# Editing a minibinder against a DUF3151 domain-containing protein

The target is a DUF3151 domain-containing protein from Corynebacterium hindlerae.

Target sequence: MQLTPPPVHVPAFNSTDPYQCPGNPEAWALMAEQATDPLVKYAFARTGYHRGLDLLRANGWKGYGPVPASHAPNLGVLKAIAQLALAARAIGEDSEYDRCRALLSDCDNSVVGPLLG

Starting binder sequence: SEEEALRALRRLKRDLARAAKRLAKARSPEERYRYVEKLRKRYSMEDVVRVLYLLDQLKDADPGNREFDEQYAGVRDLKEDFREVKRREARAAR

In silico complex, binder last:
Amino acid sequence: MQLTPPPVHVPAFNSTDPYQCPGNPEAWALMAEQATDPLVKYAFARTGYHRGLDLLRANGWKGYGPVPASHAPNLGVLKAIAQLALAARAIGEDSEYDRCRALLSDCDNSVVGPLLG
Amino acid sequence: SEEEALRALRRLKRDLARAAKRLAKARSPEERYRYVEKLRKRYSMEDVVRVLYLLDQLKDADPGNREFDEQYAGVRDLKEDFREVKRREARAAR
């Protein structure tokens, strides 16, 4: 029996181009960050969020436990969660913002300030 | 020692599983919320996560044990209750 859950580490991707790597959450997070239309941002952020959570689950995440940003590929997932929080706030979905912020904090609290401001 | 730490963790599991059963019997959202606030004074989110991880390991070692499945589900719900209370506290502070 192990006393604490090990950190989740996702694999790196070869590209942030969503046509090449549509499963890369960072690819969608970058699209969301660059979009100016709030609904377009939300659509890209939602895609990145779901890709990110799928990737976490594929790599041992059970809905809890650390997802440290010190593992560089994890930062892509954390950015995707953050982009959904920002996009949700931009369209007035405050409860979705709160949910995403709490999830981000549970994953790695040190990135909440830097990624959400 | 590792044995002492594991015994303490098994005790924590028993206590949190019992608390989760009591929460399932709450008669109103307000009663549930107040009890979770009380639990957060004694237990941390880290405590809850450690217990979920222990239950995951117990479930893997003894597949089909309904008690561990029920305990896991209850403590998982408790984790979400802790997150909800934390979110409400953060909103109130803003």
């Amino acid at each position: 029996m192990q006393l604490t859950p090990p950190p989740v580490h996702v694999p790196a991707f070869n590209s942030t181009d969503p046509y090449q790597c549509p499963g890369n959450p960072e690819a969608w997070a970058l699209m969301a960050e660059q979009a100016t239309d709030p609904l377009v941002k939300y659509a890209f952020a939602r895609t990145g969020y779901h890709r990110g959570l799928d990737l976490l689950r594929a790599n041992g995440w059970k809905g809890y436990g650390p997802v440290p940003a010190s593992h560089a590929p994890n930062l892509g997932v954390l950015k995707a969660i953050a982009q959904l929080a920002l996009a949700a706030r931009a369209i007035g979905e405050d409860s979705e913002y709160d949910r995403c912020r709490a999830l981000l904090s549970d994953c790695d609290n040190s990135v909440v300030g830097p990624l959400l401001g | 020692s590792e044995e002492e730490a594991l015994r303490a963790l098994r005790r924590l599991k028993r206590d949190l599983a019992r608390a989760a059963k009591r929460l399932a019997k709450a008669r109103s959202p307000e009663e549930r919320y107040r009890y979770v606030e009380k639990l957060r004074k004694r237990y941390s989110m880290e405590d809850v996560v450690r217990v979920l991880y222990l239950l995951d390991q117990l479930k893997d070692a003894d597949p089909g044990n309904r008690e561990f499945d029920e305990q896991y589900a209850g403590v998982r719900d408790l984790k979400e209750d802790f997150r909800e209370v934390k979110r409400r506290e953060a909103r109130a502070a803003r």

All structures and effects on binding here are computational predictions, not measurements.

## Step 1: Y53W and D56S

In binder helix 3, Y53 lies against target Y64 and the target's N-terminal stretch from Q2 to P6, while D56 hydrogen-bonds to Y64. Per the model, binding after these edits falls sharply from that of the starting design, which remains the parent for the next step. No reliable pose emerges. The ring grows as a neighboring hydrogen bond is left unreplaced, and either change could be responsible.

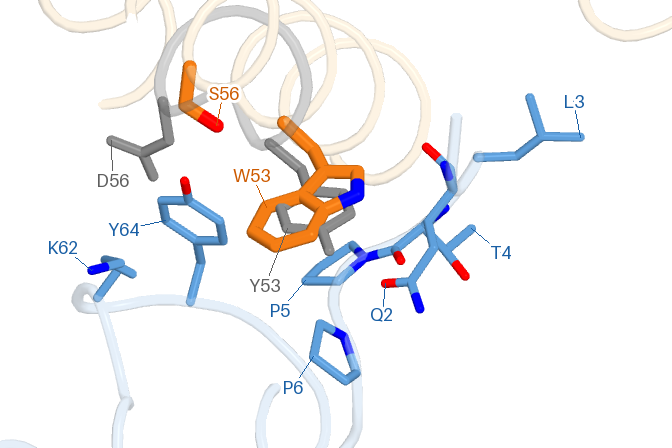
Y53W and D56S near target Q2 to P6, K62 and Y64, with old side chains gray, new ones orange and target residues blue. Here and below, any dashes link polar atoms that lie close in one sampled model; a bond that most other predictions lack is treated as absent in the text.

## Step 2: M45K, R76K, E80D and R87V

Binder M45 in helix 3 and R76 and E80 in helix 4 make no lasting target contact, while R87 rests on target D98. When the edits are modeled, the complex is stabilized, and the variant becomes the parent. K45 forms a salt bridge with target D106 as binder R83 loses its own. V87 stays on D98, and K76 and D80 remain unengaged. The new charge pair may help, but its share is not isolated.

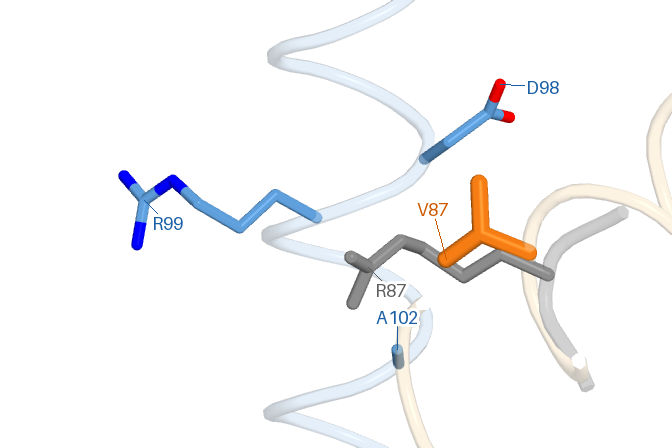
R87V beside target D98, R99 and A102.

## Step 3: Y53W and Q57W

Binder Y53 covers target Q2 to P6. One turn along, Q57 touches target M1 and Q2 and hydrogen-bonds to the Q2 backbone. The variant is predicted to be a far worse binder than the parent and is dropped. Its placement is uncertain. Two indoles so close together may crowd the target's N-terminus, and the glutamine amide is gone too.

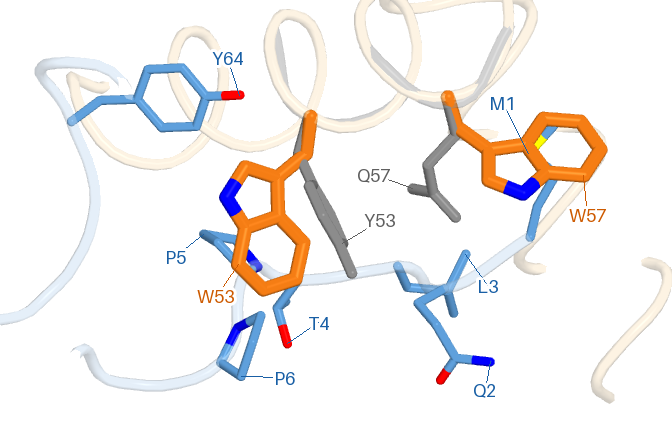
Y53W and Q57W overlaid on the parent's pose, with target M1 to P6 and Y64.

## Step 4: K45M, E46Q, Y53F and K79A

Binder K45 pairs with target D106, E46 has no regular partner, and Y53 lines the N-terminal stretch. K79 lies on target Y64 and hydrogen-bonds to the G63 backbone. For predicted binding, the combination is strongly detrimental, so the parent stands. The model finds no dependable arrangement. Removing a charge pair, a hydroxyl and a long side chain over Y64 may weaken several patches at once.

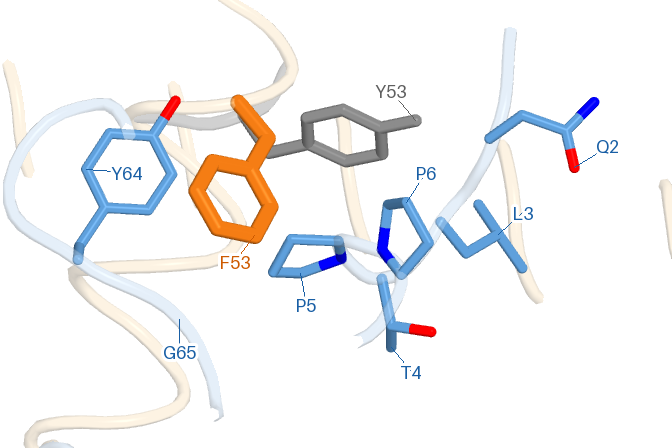
Y53F overlaid on the parent's pose, with target Q2 to P6, Y64 and G65.

## Step 5: K45I and K76R

Binder K45 holds the salt bridge to target D106, while K76 has no consistent contact. Introduced into the parent, the edits produce a predicted loss in binding and are not kept. I45 only grazes D106, R76 finds no partner, and binder R83 regains its bridge to D106. Isoleucine cannot complement a carboxylate, so the result suggests that R83 does not fully replace K45, although K76R may also contribute.

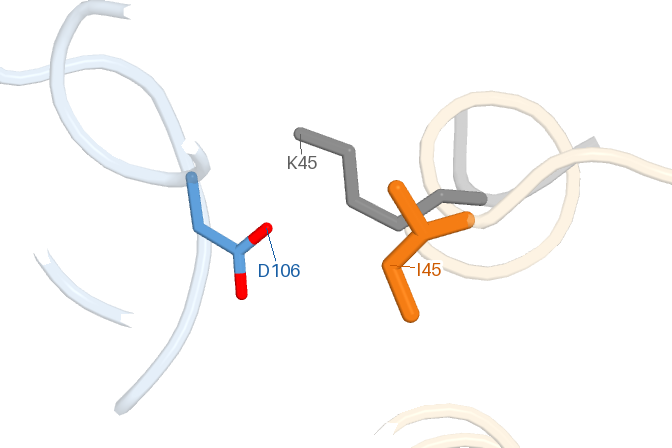
K45I beside target D106.

## Step 6: L52M and K86L

Binder L52 sits against target Y64, and K86 just brushes target S105. In this variant, modeled recognition of the target is much poorer, and the parent is retained. No trustworthy pose is available to explain why. Flexible methionine may support the tyrosine ring less well than branched leucine, but that is conjecture.

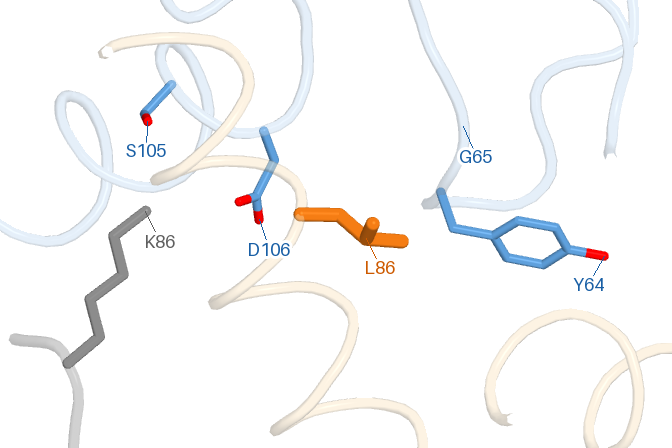
K86L overlaid on the parent's pose, with target Y64, G65, S105 and D106.

## Step 7: D56H, Q57S, K79S and R94H

Binder D56, Q57 and K79 hydrogen-bond to target Y64, the Q2 backbone and the G63 backbone, respectively. The terminal R94 pairs with target D98. Per the model, binding drops steeply, and the edits are discarded. The binder has no well-defined position. Serine has little reach and histidine is mostly uncharged, so polar links could be failing across the interface.

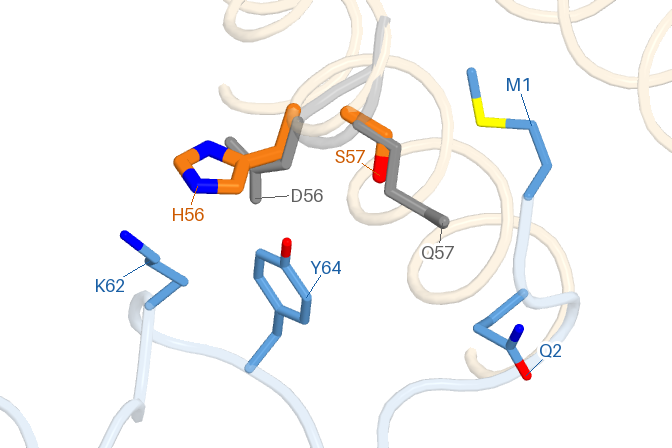
Q57S and D56H overlaid on the parent's pose, with target M1, Q2, K62 and Y64.

## Step 8: D56E and R91P

Binder D56 hydrogen-bonds to target Y64, and R91, late in helix 4, forms a salt bridge with target D98. When the pair is modeled, the complex is greatly destabilized, leaving the parent in place. No convincing pose results. Proline removes the charge and tends to break helices, while the longer glutamate may misplace its carboxylate.

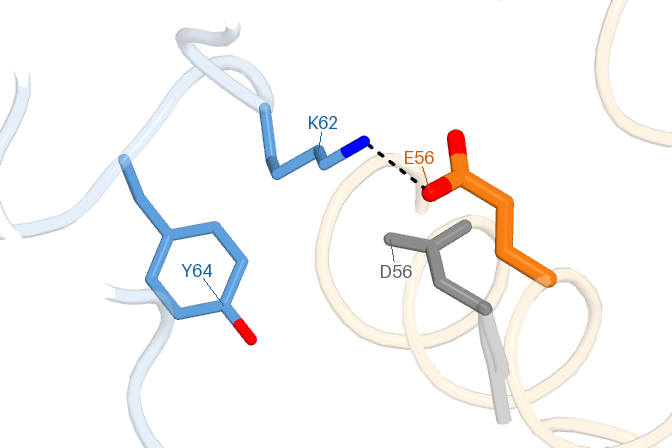
D56E beside target K62 and Y64.

## Step 9: Y53W and D77A

Binder Y53 rests along target Q2 to P6, while D77 in helix 4 makes no steady contact. The variant is predicted to be a better binder than the parent and replaces it. W53 lies on target Q2, T4, P5 and P6 and hydrogen-bonds to the Q2 and T4 backbone. The binder backbone at 52 and 53 also hydrogen-bonds to target Y64, while A77 stays unengaged.

A broad indole plausibly suits proline rings and exposed backbone. The same edit was part of the large losses in steps 1 and 3, so its effect seems to depend on context: here D56 and Q57 are intact, the step 2 edits are present, and alanine may steady helix 4.

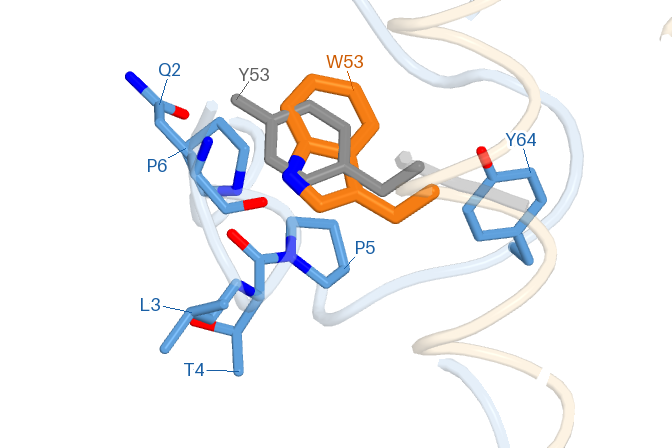
Y53W with target Q2 to P6 and Y64.

## Step 10: W53R and L58V

Binder W53 spans the target's N-terminal stretch, and L58 touches target M1. For predicted binding, these edits are highly detrimental and are set aside. The pose becomes unreliable. Arginine offers hydrogen-bond donors but probably lacks the broad nonpolar face that the prolines favor, and valine may fall short of M1.

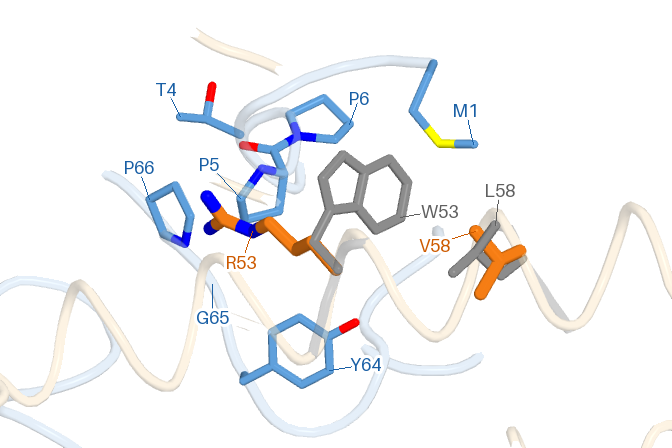
W53R and L58V overlaid on the parent's pose, with target M1, T4 to P6 and Y64 to P66.

## Step 11: Q57M and R91Y

Binder Q57 touches target M1 and Q2 and bonds to the Q2 backbone, while R91 pairs with target D98. Introduced into the parent, the edits produce a computed loss in binding and are not carried forward. M57 keeps only the M1 contact, and Y91 disengages. Binder W53 shifts from target Q2 toward L3, and binder L6 and L54 lose contacts. A new hydrogen bond from binder E2 to the M1 backbone apparently cannot offset the missing amide and charge.

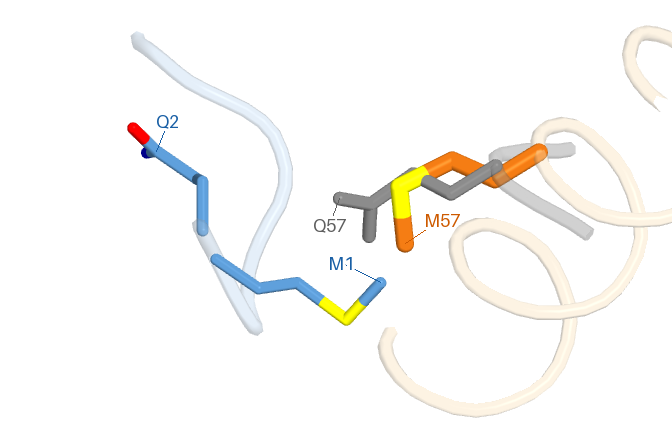
Q57M beside target M1 and Q2.

## Step 12: R50H, W53Y, L54M and V87Q

Binder R50 touches target T4, W53 bonds to the Q2 and T4 backbone, L54 meets M1, and V87 meets D98. In this variant, predicted recognition is poorer, so the parent stays. H50 and M54 keep the same partners, and Q87 adds a hydrogen bond to the D98 backbone. Y53 still covers the N-terminal stretch but lacks tryptophan's hydrogen bonds, a plausible cost, and binder L9 loses target L3.

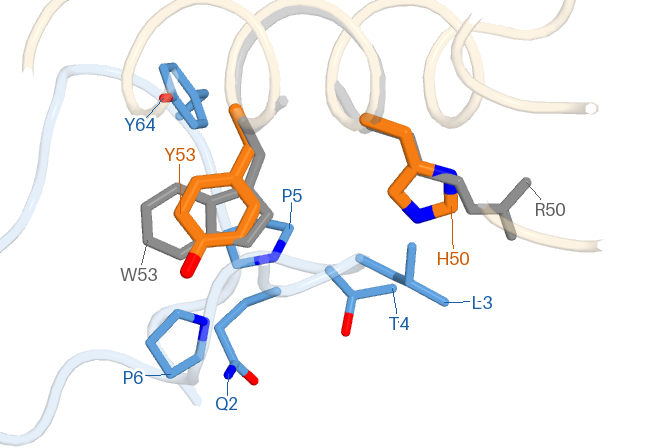
W53Y and R50H with target Q2 to P6 and Y64.

## Step 13: D56Y and K79L

Binder D56 hydrogen-bonds to target Y64, while K79 lies on Y64 and now pairs with target D106. Per the model, binding moves upward, and this becomes the parent. Y56 reaches target K62 with both packing and a hydrogen bond, and L79 stays on Y64. Binder Y72 now hydrogen-bonds to Y64, and K76 lies against that ring while bonding to the K62 backbone. Binder L6 loses its N-terminal contacts and L52 its backbone bond. The D56 bond is evidently replaceable, perhaps because the new arrangement encloses this target loop more fully.

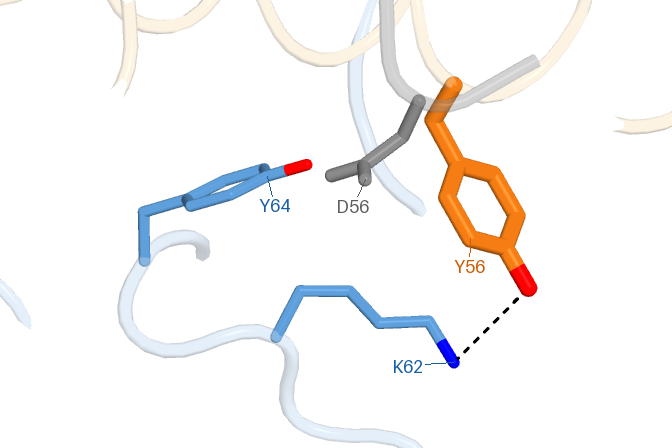
D56Y beside target K62 and Y64.

## Step 14: R83K and V87K

Binder R83 now bonds to the target G63 backbone and pairs with D106, while V87 sits against target S95, D98 and R99. When the edits are modeled, the complex is severely destabilized, and the parent is kept. K83 only skims G63 and D106, and K87 hardly meets S95. Binder K76 and R91 also lose hydrogen bonds. Lysine probably cannot span two partners as arginine's guanidinium does, and K87 gives up valine's compact fit.

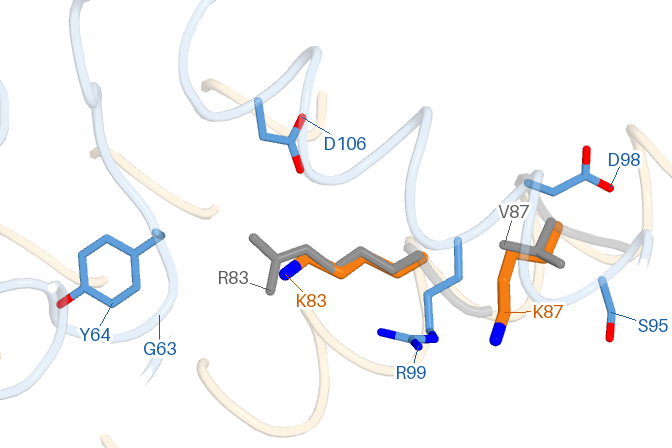
V87K and R83K with target G63, Y64, S95, D98, R99 and D106.

## Step 15: L6I and K86E

Binder L6 in helix 1 lightly touches target M1 and L3, and K86 has no persistent contact. The variant is predicted to be a better binder and becomes the parent. I6 remains just as peripheral, and E86 only brushes target A102. These contacts do not explain the gain.

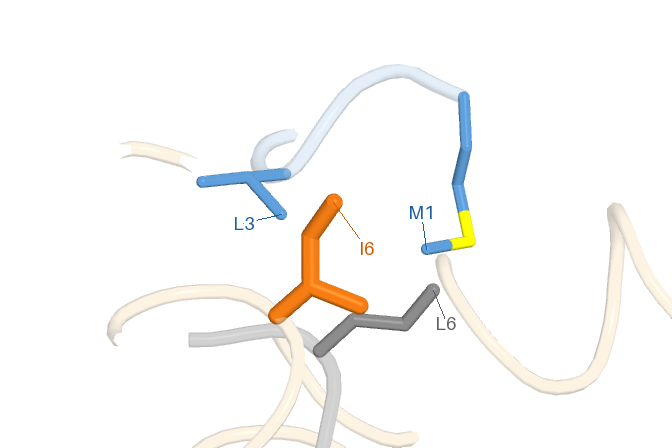
L6I beside target M1 and L3.

## Step 16: I6T, Y56V, Y72F and R94Y

Binder I6 grazes target M1 and L3, Y56 rests on K62, Y72 hydrogen-bonds to Y64, and R94 pairs with D98. For predicted binding, the set is very detrimental, and the parent stands. No credible pose remains. Valine has less reach, phenylalanine lacks the hydroxyl and tyrosine lacks the charge, so several losses may combine.

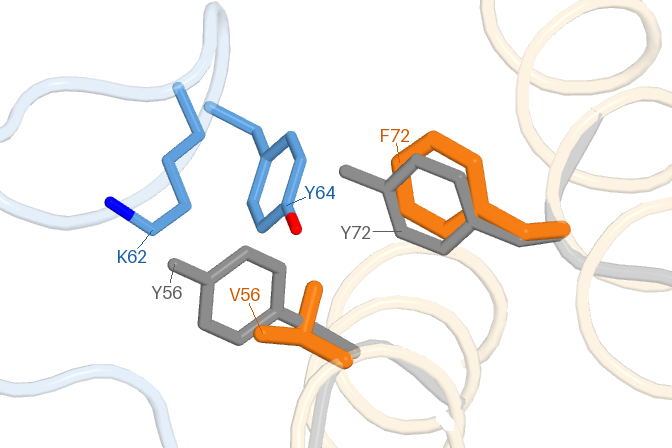
Y56V and Y72F overlaid on the parent's pose, with target K62 and Y64.

## The resulting design

The best design comes from step 15 and carries L6I, M45K, Y53W, D56Y, R76K, D77A, K79L, E80D, K86E and R87V. Its interface is confidently modeled, and its predicted binding is far better than that of the starting design.

Final binder sequence: SEEEAIRALRRLKRDLARAAKRLAKARSPEERYRYVEKLRKRYSKEDVVRVLWLLYQLKDADPGNREFDEQYAGVKALLDDFREVEVREARAAR

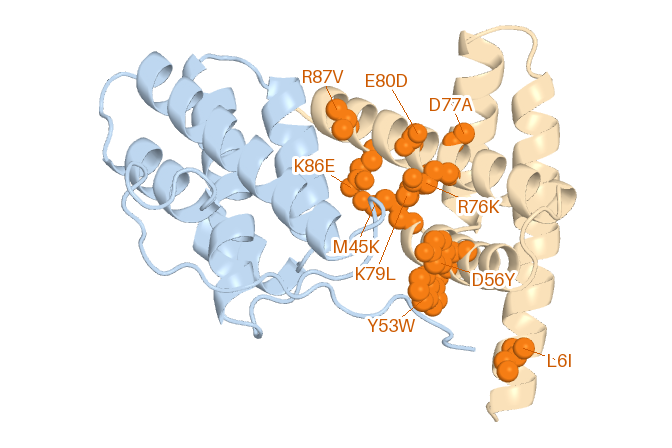
The whole final complex, with the target pale blue, the binder pale orange and side chains that differ from the start as orange spheres.

## What the predictions favor

Every step combines edits, so these preferences are inferred.

Along the target's N-terminus, the predictions favor tryptophan at binder 53 to cover the prolines and bond to the backbone, glutamine at 57 for the Q2 backbone, and a nonpolar residue at 54 against M1.

Around the target's K62 to Y64 loop, they favor aliphatic side chains at binder 49, 52 and 79 against the ring, tyrosine at 56 against K62, a hydroxyl at 72 for Y64, and lysine at 76 for the K62 backbone.

On the target's acidic side, they favor lysine at binder 45 and arginine at 83 for D106, arginine at 94 for D98, and compact valine at 87 against S95, D98 and R99.

The changes to avoid are those that accompany predicted losses: arginine at binder 53, replacement of Q57, small side chains at 56 or 79, lysines together at 83 and 87, and removal of positive charge at 45, 91 or 94.